The starting design is a nanobody of 113 residues, set against an IS200/IS605 family transposase from Gammaproteobacteria. All structures and binding effects described here are computed, with no measurement behind them.

Target sequence: MILWSVKKETDIRRGRHCVFLMHVHLVFVTRYRRQIFDHDATEKLRTYFSNVCADFEAELVEMDGEPDHVHLLINYPPKLAISSLVNSLKGVSGRLLRRDRPDIAVRYYYKGVLWSPGYFASSCGGAPISVIRQYIEQQQTPG

Starting nanobody: EVQLVESGGGVVQPGGSLRLSCVASRIILKFMEMAWYRQTPGNQRDWLATITTSGTTNYADSVKGRFTVSRDNAKNTVYLQMNSLRPEDTALYYCRDDDNGYWGQGTLVTVSS

The two are predicted to dock like this:
């Protein structure tokens, strides 16, 4: 199921009249599935992800965090390359969390990097739970 | 997938100059802290220079005053201008997205008479 809305956009000179929004469910897993995030870190990540989304004319609709991974639900415009958004979400959040929680960075970051390579993405309605769990479990022994 | 592609390496005489380029795809460099590294056979990659998202630059002592890192966000490209090259600068040069840990394939610089 695809959730979308049609809006008349007048903020991009006079040429844009509507924008379709898409939903994506993203999962990022910590490097080696390290159990890193406490409540404070999760709330900081929420802020960082929201700000990055805004830079891409996207919106963080929902975030759910576990100590070793996060789930993000994001509205985004159809012309946005998801890989560009994902790489900014991961890169910026890792850098800002290192700044704001150096205790986490010293203890858990691998060569300055928070997240495992790659990401899980599913459009509209998500993937079966078993597929998502398999993806997360595979990050414990990265290939 | 993300790719960082270095170019501009080659053979140059001592005292010469080269300009390296790193072009990125599927990542927007203006949001990333970018760096240059180099590697000689049998050694780990040595950090050379970093450029932050605001344009602030930092350099390893071994290259300070000779190398300049810069970026062109419109071209999604990072540069390393290398002047006054010495034989010990011979190495494989790598561009890296320091926030995400992505590496390029490297470009070879050889400084020899």
């Amino acid at each position: 199921m695809i959730l979308w809305s049609v809006k008349k956009e007048t903020d991009i000179r006079r040429g844009r009249h509507c924008v379709f929004l898409m939903h994506v469910h993203l999962v990022f897993v910590t490097r080696y599935r390290r159990q890193i995030f406490d409540h404070d870190a999760t709330e900081k990540l929420r802020t960082y992800f929201s700000n990055v989304c805004a830079d891409f004319e996207a919106e963080l609709v929902e975030m759910d965090g576990e100590p070793d991974h996060v789930h993000l639900l994001i509205n985004y415009p159809p012309k946005l390359a998801i890989s560009s958004l994902v790489n900014s979400l991961k890169g910026v959040s890792g850098r800002l969390l290192r700044r704001d929680r150096p205790d986490i960075a010293v203890r858990y970051y691998y060569k300055g990097v928070l997240w495992s390579p790659g990401y899980f993405a599913s459009s509209c309605g998500g993937a079966p739970i078993s597929v998502i769990r398999q993806y997360i479990e595979q990050q414990q022994t990265p290939g | 997938e993300v790719q960082l592609v270095e170019s501009g390496g080659g053979v140059v005489q001592p005292g010469g100059s080269l300009r390296l380029s790193c072009v990125a795809s599927r990542i927007i460099l203006k949001f990333m802290e970018m760096a240059w590294y180099r590697q000689t056979p049998g050694n780990q990659r040595d950090w050379l220079a970093t450029i932050t998202t605001s344009g602030t630059t930092n350099y390893a002592d071994s290259v300070k005053g000779r190398f300049t890192v810069s970026r062109d966000n419109a071209k999604n490209t990072v540069y390393l201008q290398m002047n006054s090259l010495r034989p010990e600068d011979t190495a494989l040069y790598y561009c890296r997205d320091d926030d995400n840990g992505y590496w390029g394939q490297g470009t070879l610089v050889t400084v020899s008479s």

Numbering runs sequentially along each chain, without an antibody scheme. The nanobody meets a largely helical surface with two loops. In CDR1, Arg26, Ile27, Ile28, Phe31 and Met32 lie along the target's Asp55, Phe56 and the stretch from Ser83 to Gly91, while Glu33 forms a salt bridge with target Arg95. In CDR3, Asp99 pairs with target Arg95 and Arg98, Asn100 and Tyr102 hydrogen-bond around target Asn87, and Arg96 reaches the backbone of target Lys111.

Each mutant is made from, and compared with, the template: the best design so far. Edits are always to the nanobody.

## Mutant 1: position 27

Ile27 to Val leaves predicted binding about the same. The smaller CDR1 side chain still rests on target Asn87, which now also meets the nanobody's Val2. Glu33 loses its salt bridge and Tyr102 its contacts, at no evident net cost. The template stays.

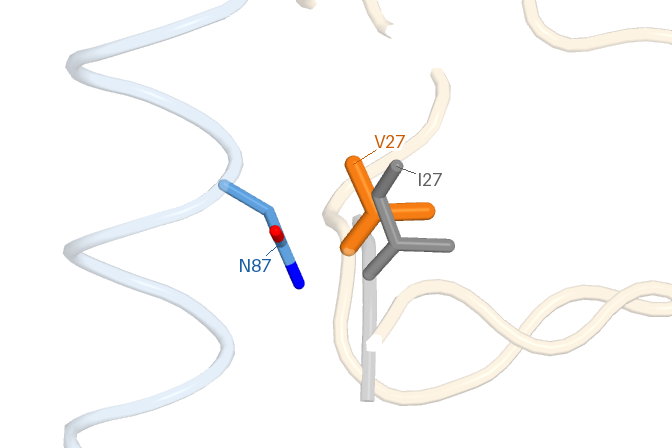
Ile27 to Val beside target Asn87, with the old side chain in gray, the new one in orange and target residues in blue. Here and below, any dashes link polar atoms that lie close in one sampled model; the discussion ignores those that don't recur across predictions.

## Mutant 2: positions 99 and 100

Asp99 to Gln with Asn100 to Leu is predicted to weaken binding greatly. No reliable placement emerges for the complex. Gln lacks the charge that pairs with the target's arginines, and Leu's side chain cannot hydrogen-bond to the backbone of target Asn87 and Gly91. Either CDR3 edit could be responsible.

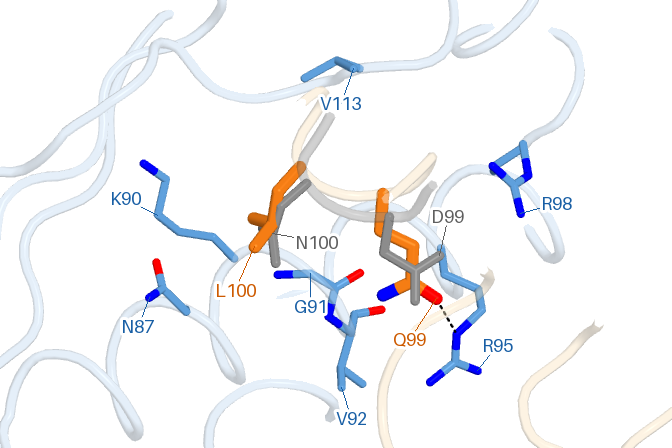
Asp99 to Gln and Asn100 to Leu, near target Asn87, Gly91, Arg95 and Arg98.

## Mutant 3: positions 33 and 100

Glu33 to Ala with Asn100 to Lys gives a far poorer predicted binder, whose position on the target is uncertain. Ala gives up the side chain that lies against target Arg95, while Lys brings a long, positive group close to target Lys90. The two effects cannot be separated.

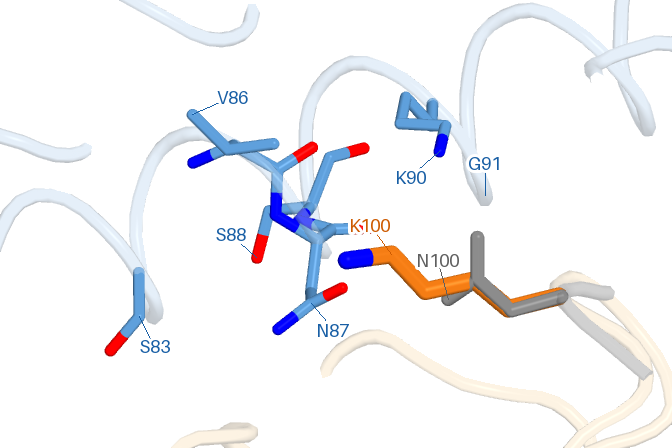
Asn100 to Lys, laid onto the template's pose, near target Asn87, Lys90 and Gly91.

## Mutant 4: position 101

Gly101 to Val is strongly disfavored by the calculation. Val packs against target Val113, which Gly only grazes, and Val2 gains a contact with target Asn87. However, Arg26 loses target Ser83, Met32 loses target Gly91, and the Glu33 salt bridge breaks. A branched side chain in CDR3 may shift how the whole nanobody sits.

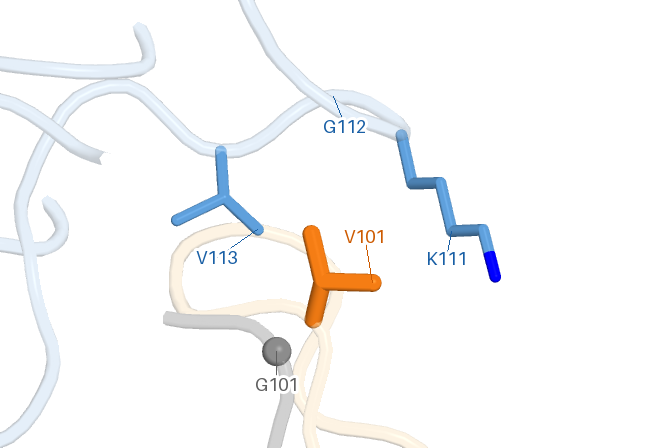
Gly101 to Val beside target Lys111, Gly112 and Val113.

## Mutant 5: position 33

With Glu33 to Asp, predicted binding is much weaker. The model finds no dependable pose, although the negative charge is kept. Asp is one carbon shorter, so it may offer too little surface to lie along target Arg95 as Glu does.

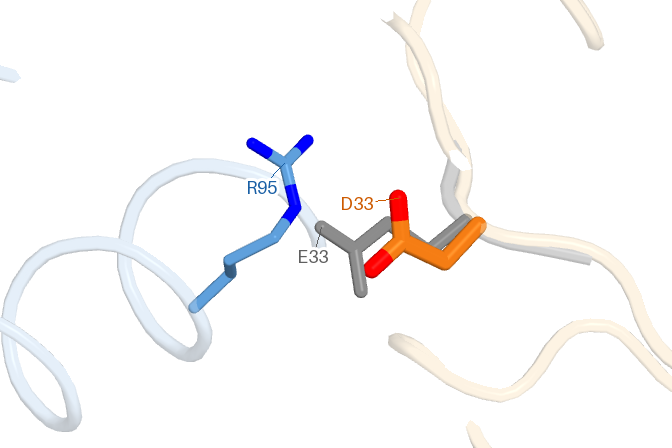
Glu33 to Asp beside target Arg95.

## Mutant 6: positions 98 and 102

Asp98 to Arg with Tyr102 to Leu is expected to reduce affinity sharply. Asp98 only brushes target Gly112, and its replacement finds no lasting partner. Leu102 keeps just a trace of contact with target Asn87, where Tyr both packs and hydrogen-bonds. The Glu33 salt bridge also goes. The lost ring or the reversed charge could each contribute.

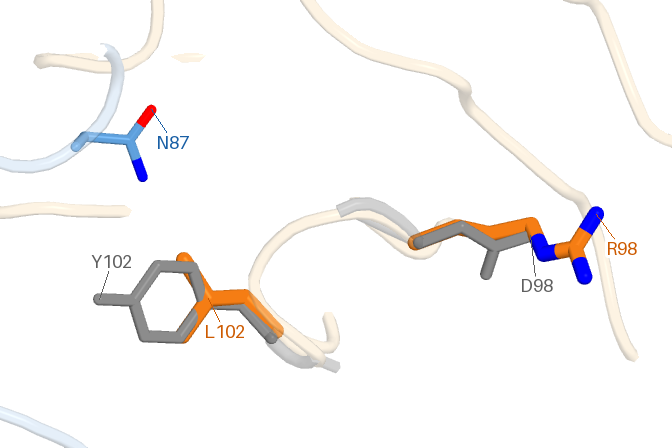
Tyr102 to Leu and Asp98 to Arg, with target Asn87.

## Mutant 7: position 99

Asp99 to Thr is predicted to weaken binding severely, and the nanobody can no longer be placed with confidence. Asp packs on target Gly91 and Arg95 and forms salt bridges with target Arg95 and Arg98. Neutral Thr cannot form these, and as it is the only edit, the result suggests that the carboxylate matters.

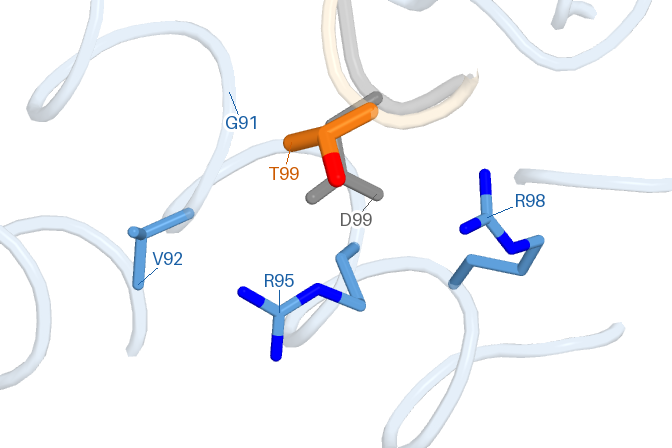
Asp99 to Thr, laid onto the template's pose, near target Gly91, Arg95 and Arg98.

## Mutant 8: positions 32 and 100

Met32 to Thr with Asn100 to Gln makes a poorer predicted binder. Met covers target Ser88 and Gly91, whereas the shorter Thr only skims target Arg95. Gln100 hydrogen-bonds to target Asn87 and packs on Gly91, but lacks Asn's bond to the Gly91 backbone. Tyr102 loses its contacts, and Arg26 its packing on target Ser83. Neither edit can be singled out.

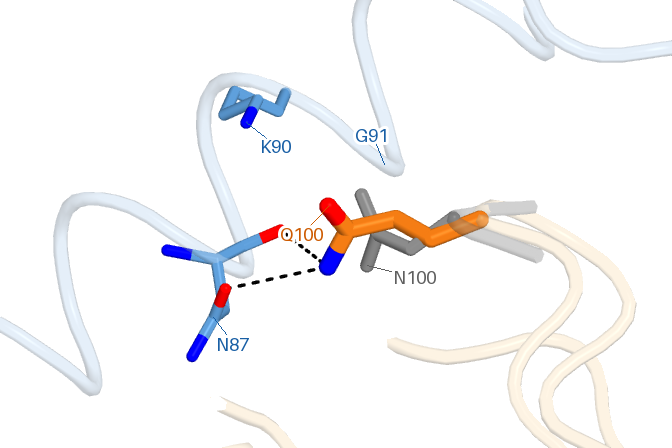
Asn100 to Gln beside target Asn87, Lys90 and Gly91.

## Mutant 9: position 100

The calculation heavily disfavors Asn100 to Ser and yields no trustworthy arrangement of the two proteins. Ser is polar, but its short hydroxyl probably cannot replace an amide that bonds to the target backbone at both Asn87 and Gly91, one helical turn apart.

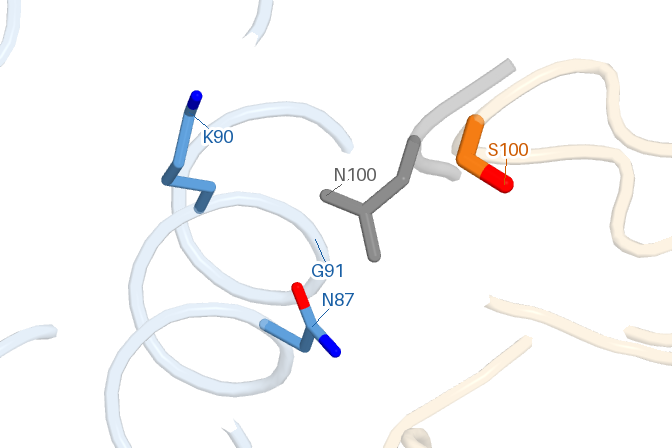
Asn100 to Ser beside target Asn87, Lys90 and Gly91.

## Mutant 10: positions 27 and 33

Ile27 to Leu with Glu33 to Tyr is predicted to strengthen binding. Leu27 makes only light contact with target Ser84 and Asn87. Tyr33 gives up the salt bridge but still packs on target Arg95, and an aromatic ring suits arginine's flat, charged end. That is a plausible source of the gain, though neither edit is tested alone. Both are carried into the new template.

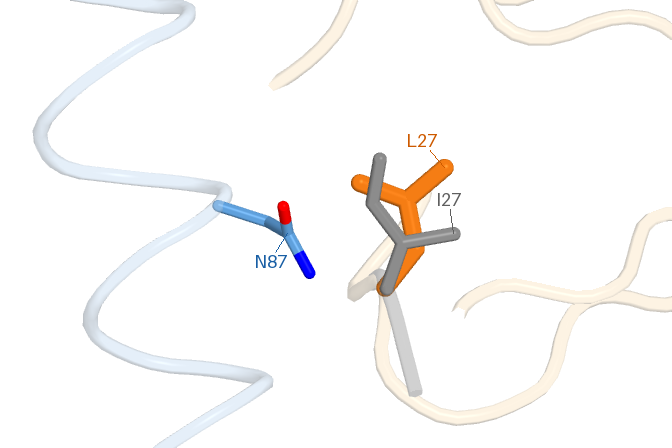
Ile27 to Leu beside target Asn87.

## Mutant 11: positions 28 and 32

Predicted binding is far weaker for Ile28 to Thr with Met32 to Ser, and the pose is unresolved. In the template, Ile28 packs on target Phe56 and Ser84, and Met32 on target Ser88 and Gly91. Making both smaller and polar probably removes too much of CDR1's hydrophobic surface.

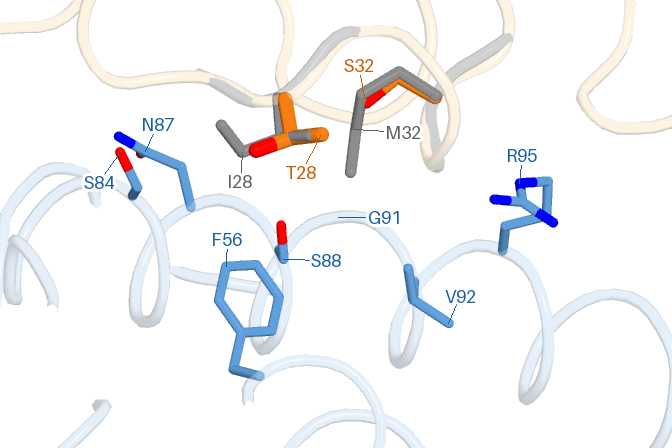
Met32 to Ser and Ile28 to Thr, laid onto the template's pose, near target Phe56, Ser84, Ser88 and Gly91.

## Mutant 12: position 28

Ile28 to Trp is expected to reduce affinity. Trp packs on the same target residues, Phe56 and Ser84, and Asp99 regains a salt bridge with target Arg98 that the current template lacks. These contacts do not explain the loss; the large ring may simply fit less well.

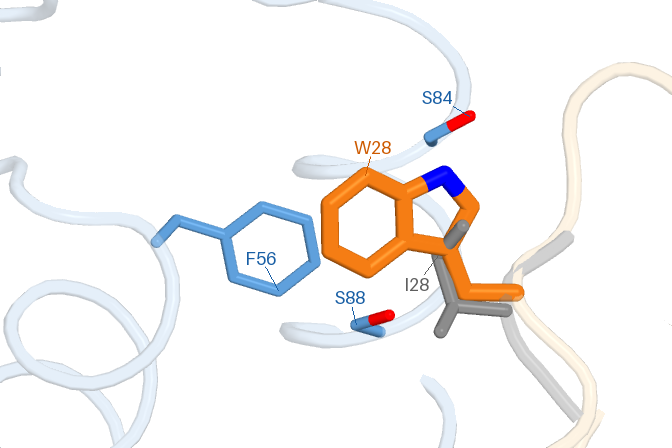
Ile28 to Trp beside target Phe56, Ser84 and Ser88.

## Mutant 13: position 33

Tyr33 to Asp produces a much poorer predicted binder. Asp forms a salt bridge with target Arg95, and Asp99 again pairs with target Arg98, but the ring's packing is gone. Covering Arg95 from this position appears to count for more than matching its charge.

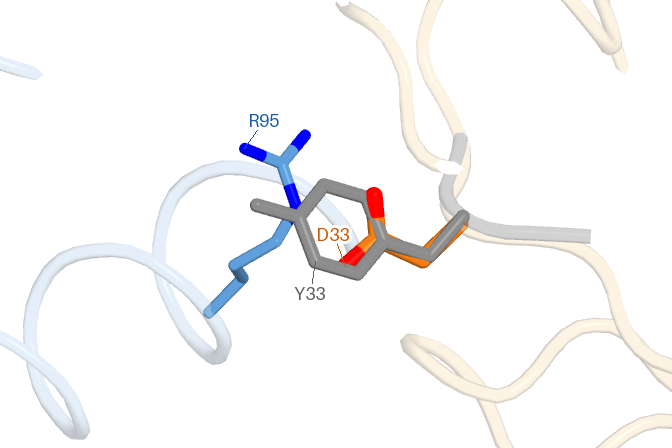
Tyr33 to Asp beside target Arg95.

## Mutant 14: position 33

Tyr33 to Ala is expected to reduce affinity greatly. The remaining methyl group hardly reaches target Arg95. Together with the two Asp mutants, this suggests that position 33 needs a side chain large enough to lie along the arginine.

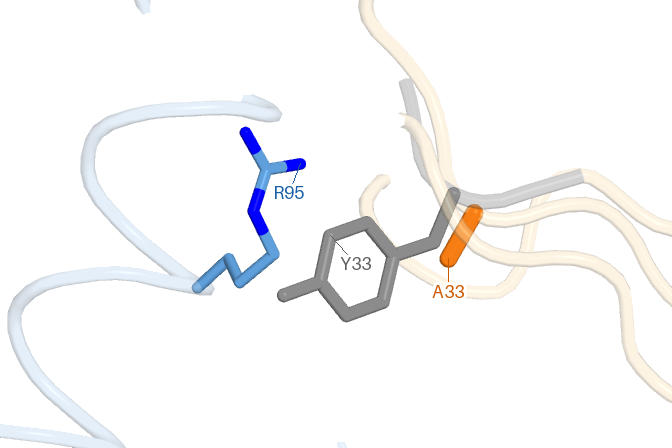
Tyr33 to Ala beside target Arg95.

## Mutant 15: position 31

Phe31 to His is favored by the calculation. His keeps the packing on target Asp55 and Phe56 and the backbone hydrogen bond to target Arg95. It adds hydrogen bonds to target Asp55 and Ser88 and packs on the latter, while neighbouring Lys30 gains a salt bridge with Asp55. A ring with polar nitrogens seems to suit this partly polar spot. His31 joins the template.

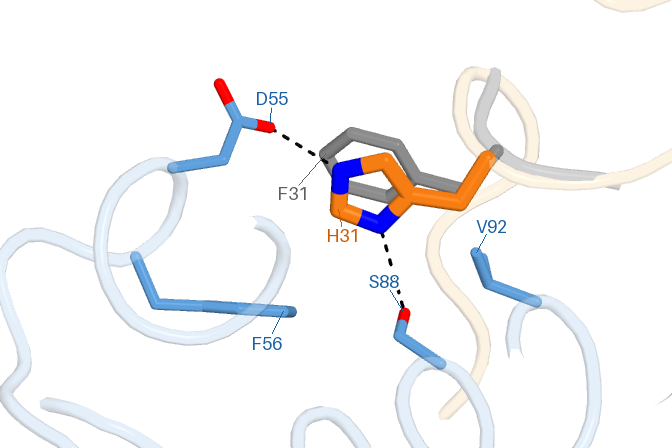
Phe31 to His among target Asp55, Phe56, Ser88 and Val92.

## Mutant 16: position 26

Arg26 to His makes little difference to predicted binding. His keeps the packing on target Ser83 and the backbone hydrogen bond to target Asn87, and adds a hydrogen bond to Ser83 without clear benefit. The template retains Arg.

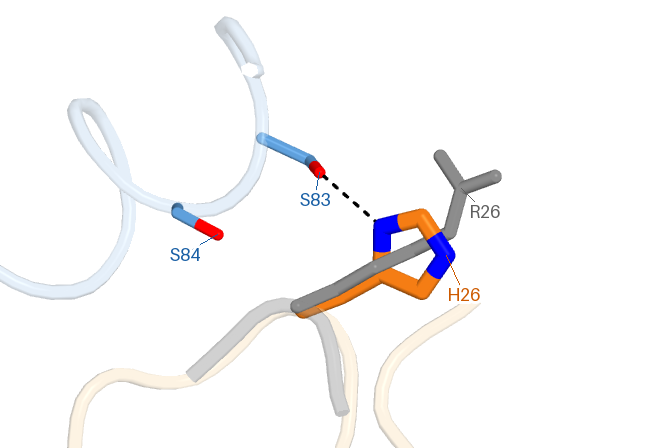
Arg26 to His beside target Ser83 and Ser84.

## Mutant 17: positions 99 and 102

Asp99 to Phe with Tyr102 to Lys is predicted to weaken binding by a wide margin, leaving no credible pose. Phe cannot form the salt bridge with target Arg95, and Lys removes the ring that lies on target Asn87. The result fits the earlier loss with Thr99, but either edit may contribute.

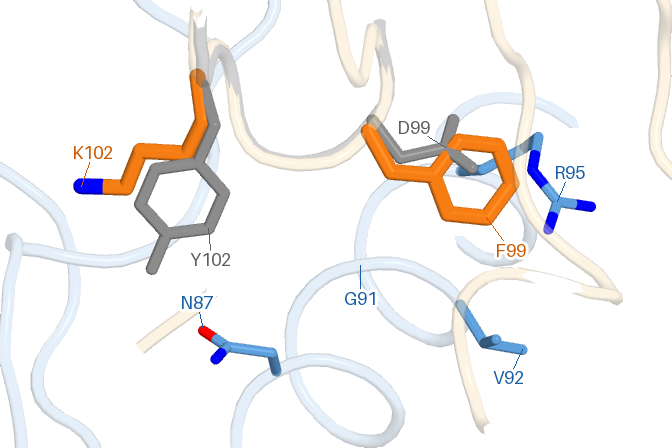
Asp99 to Phe and Tyr102 to Lys, laid onto the template's pose, near target Asn87, Gly91 and Arg95.

## Mutant 18: positions 100 and 102

For Asn100 to Asp with Tyr102 to Ser, predicted binding is far weaker and the placement unreliable. Asp has Asn's shape but lacks the amide hydrogens that can bond to backbone carbonyls. Ser is probably too short to take over Tyr's contacts with target Asn87. Their shares of the loss are unknown.

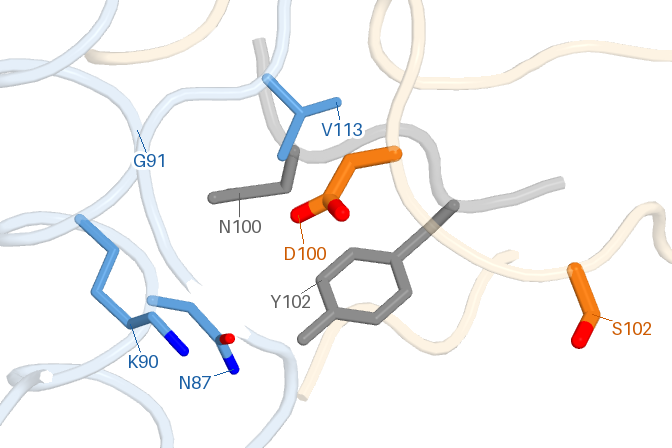
Asn100 to Asp and Tyr102 to Ser, laid onto the template's pose, near target Asn87, Lys90 and Gly91.

## The final design

The best design overall is mutant 15, which carries Ile27 to Leu, Phe31 to His and Glu33 to Tyr, all in CDR1. It is a far better predicted binder than the start, and its interface is modelled with confidence.

Final nanobody: EVQLVESGGGVVQPGGSLRLSCVASRLILKHMYMAWYRQTPGNQRDWLATITTSGTTNYADSVKGRFTVSRDNAKNTVYLQMNSLRPEDTALYYCRDDDNGYWGQGTLVTVSS

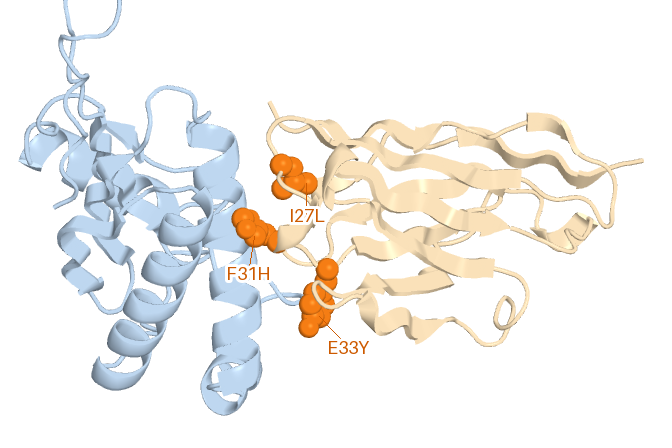
The final complex, with the target in pale blue, the nanobody in pale orange and the side chains that differ from the start as orange spheres.

## What the target wants

In CDR1, the predictions favor a polar ring, His, at position 31, between target Asp55, Phe56 and Ser88, with Lys30 pairing with Asp55. At position 33 they favor a large side chain, Tyr, against target Arg95, and disfavor short Asp or Ala. Position 28 does better with Ile than with bulky Trp beside target Phe56. Met32 seems worth keeping over target Ser88, although it is only changed in pairs. Positions 26 and 27 tolerate the substitutions tried.

In CDR3, the predictions favor the original residues: negatively charged Asp99 facing target Arg95, the Asn100 amide on the helix backbone at target Asn87 and Gly91, and Gly101 with no side chain. Tyr102 on target Asn87 also looks useful, again judging from paired edits. The changes to avoid are those that disturb this loop or shrink the side chains packed along CDR1, even when they add a salt bridge or a new contact.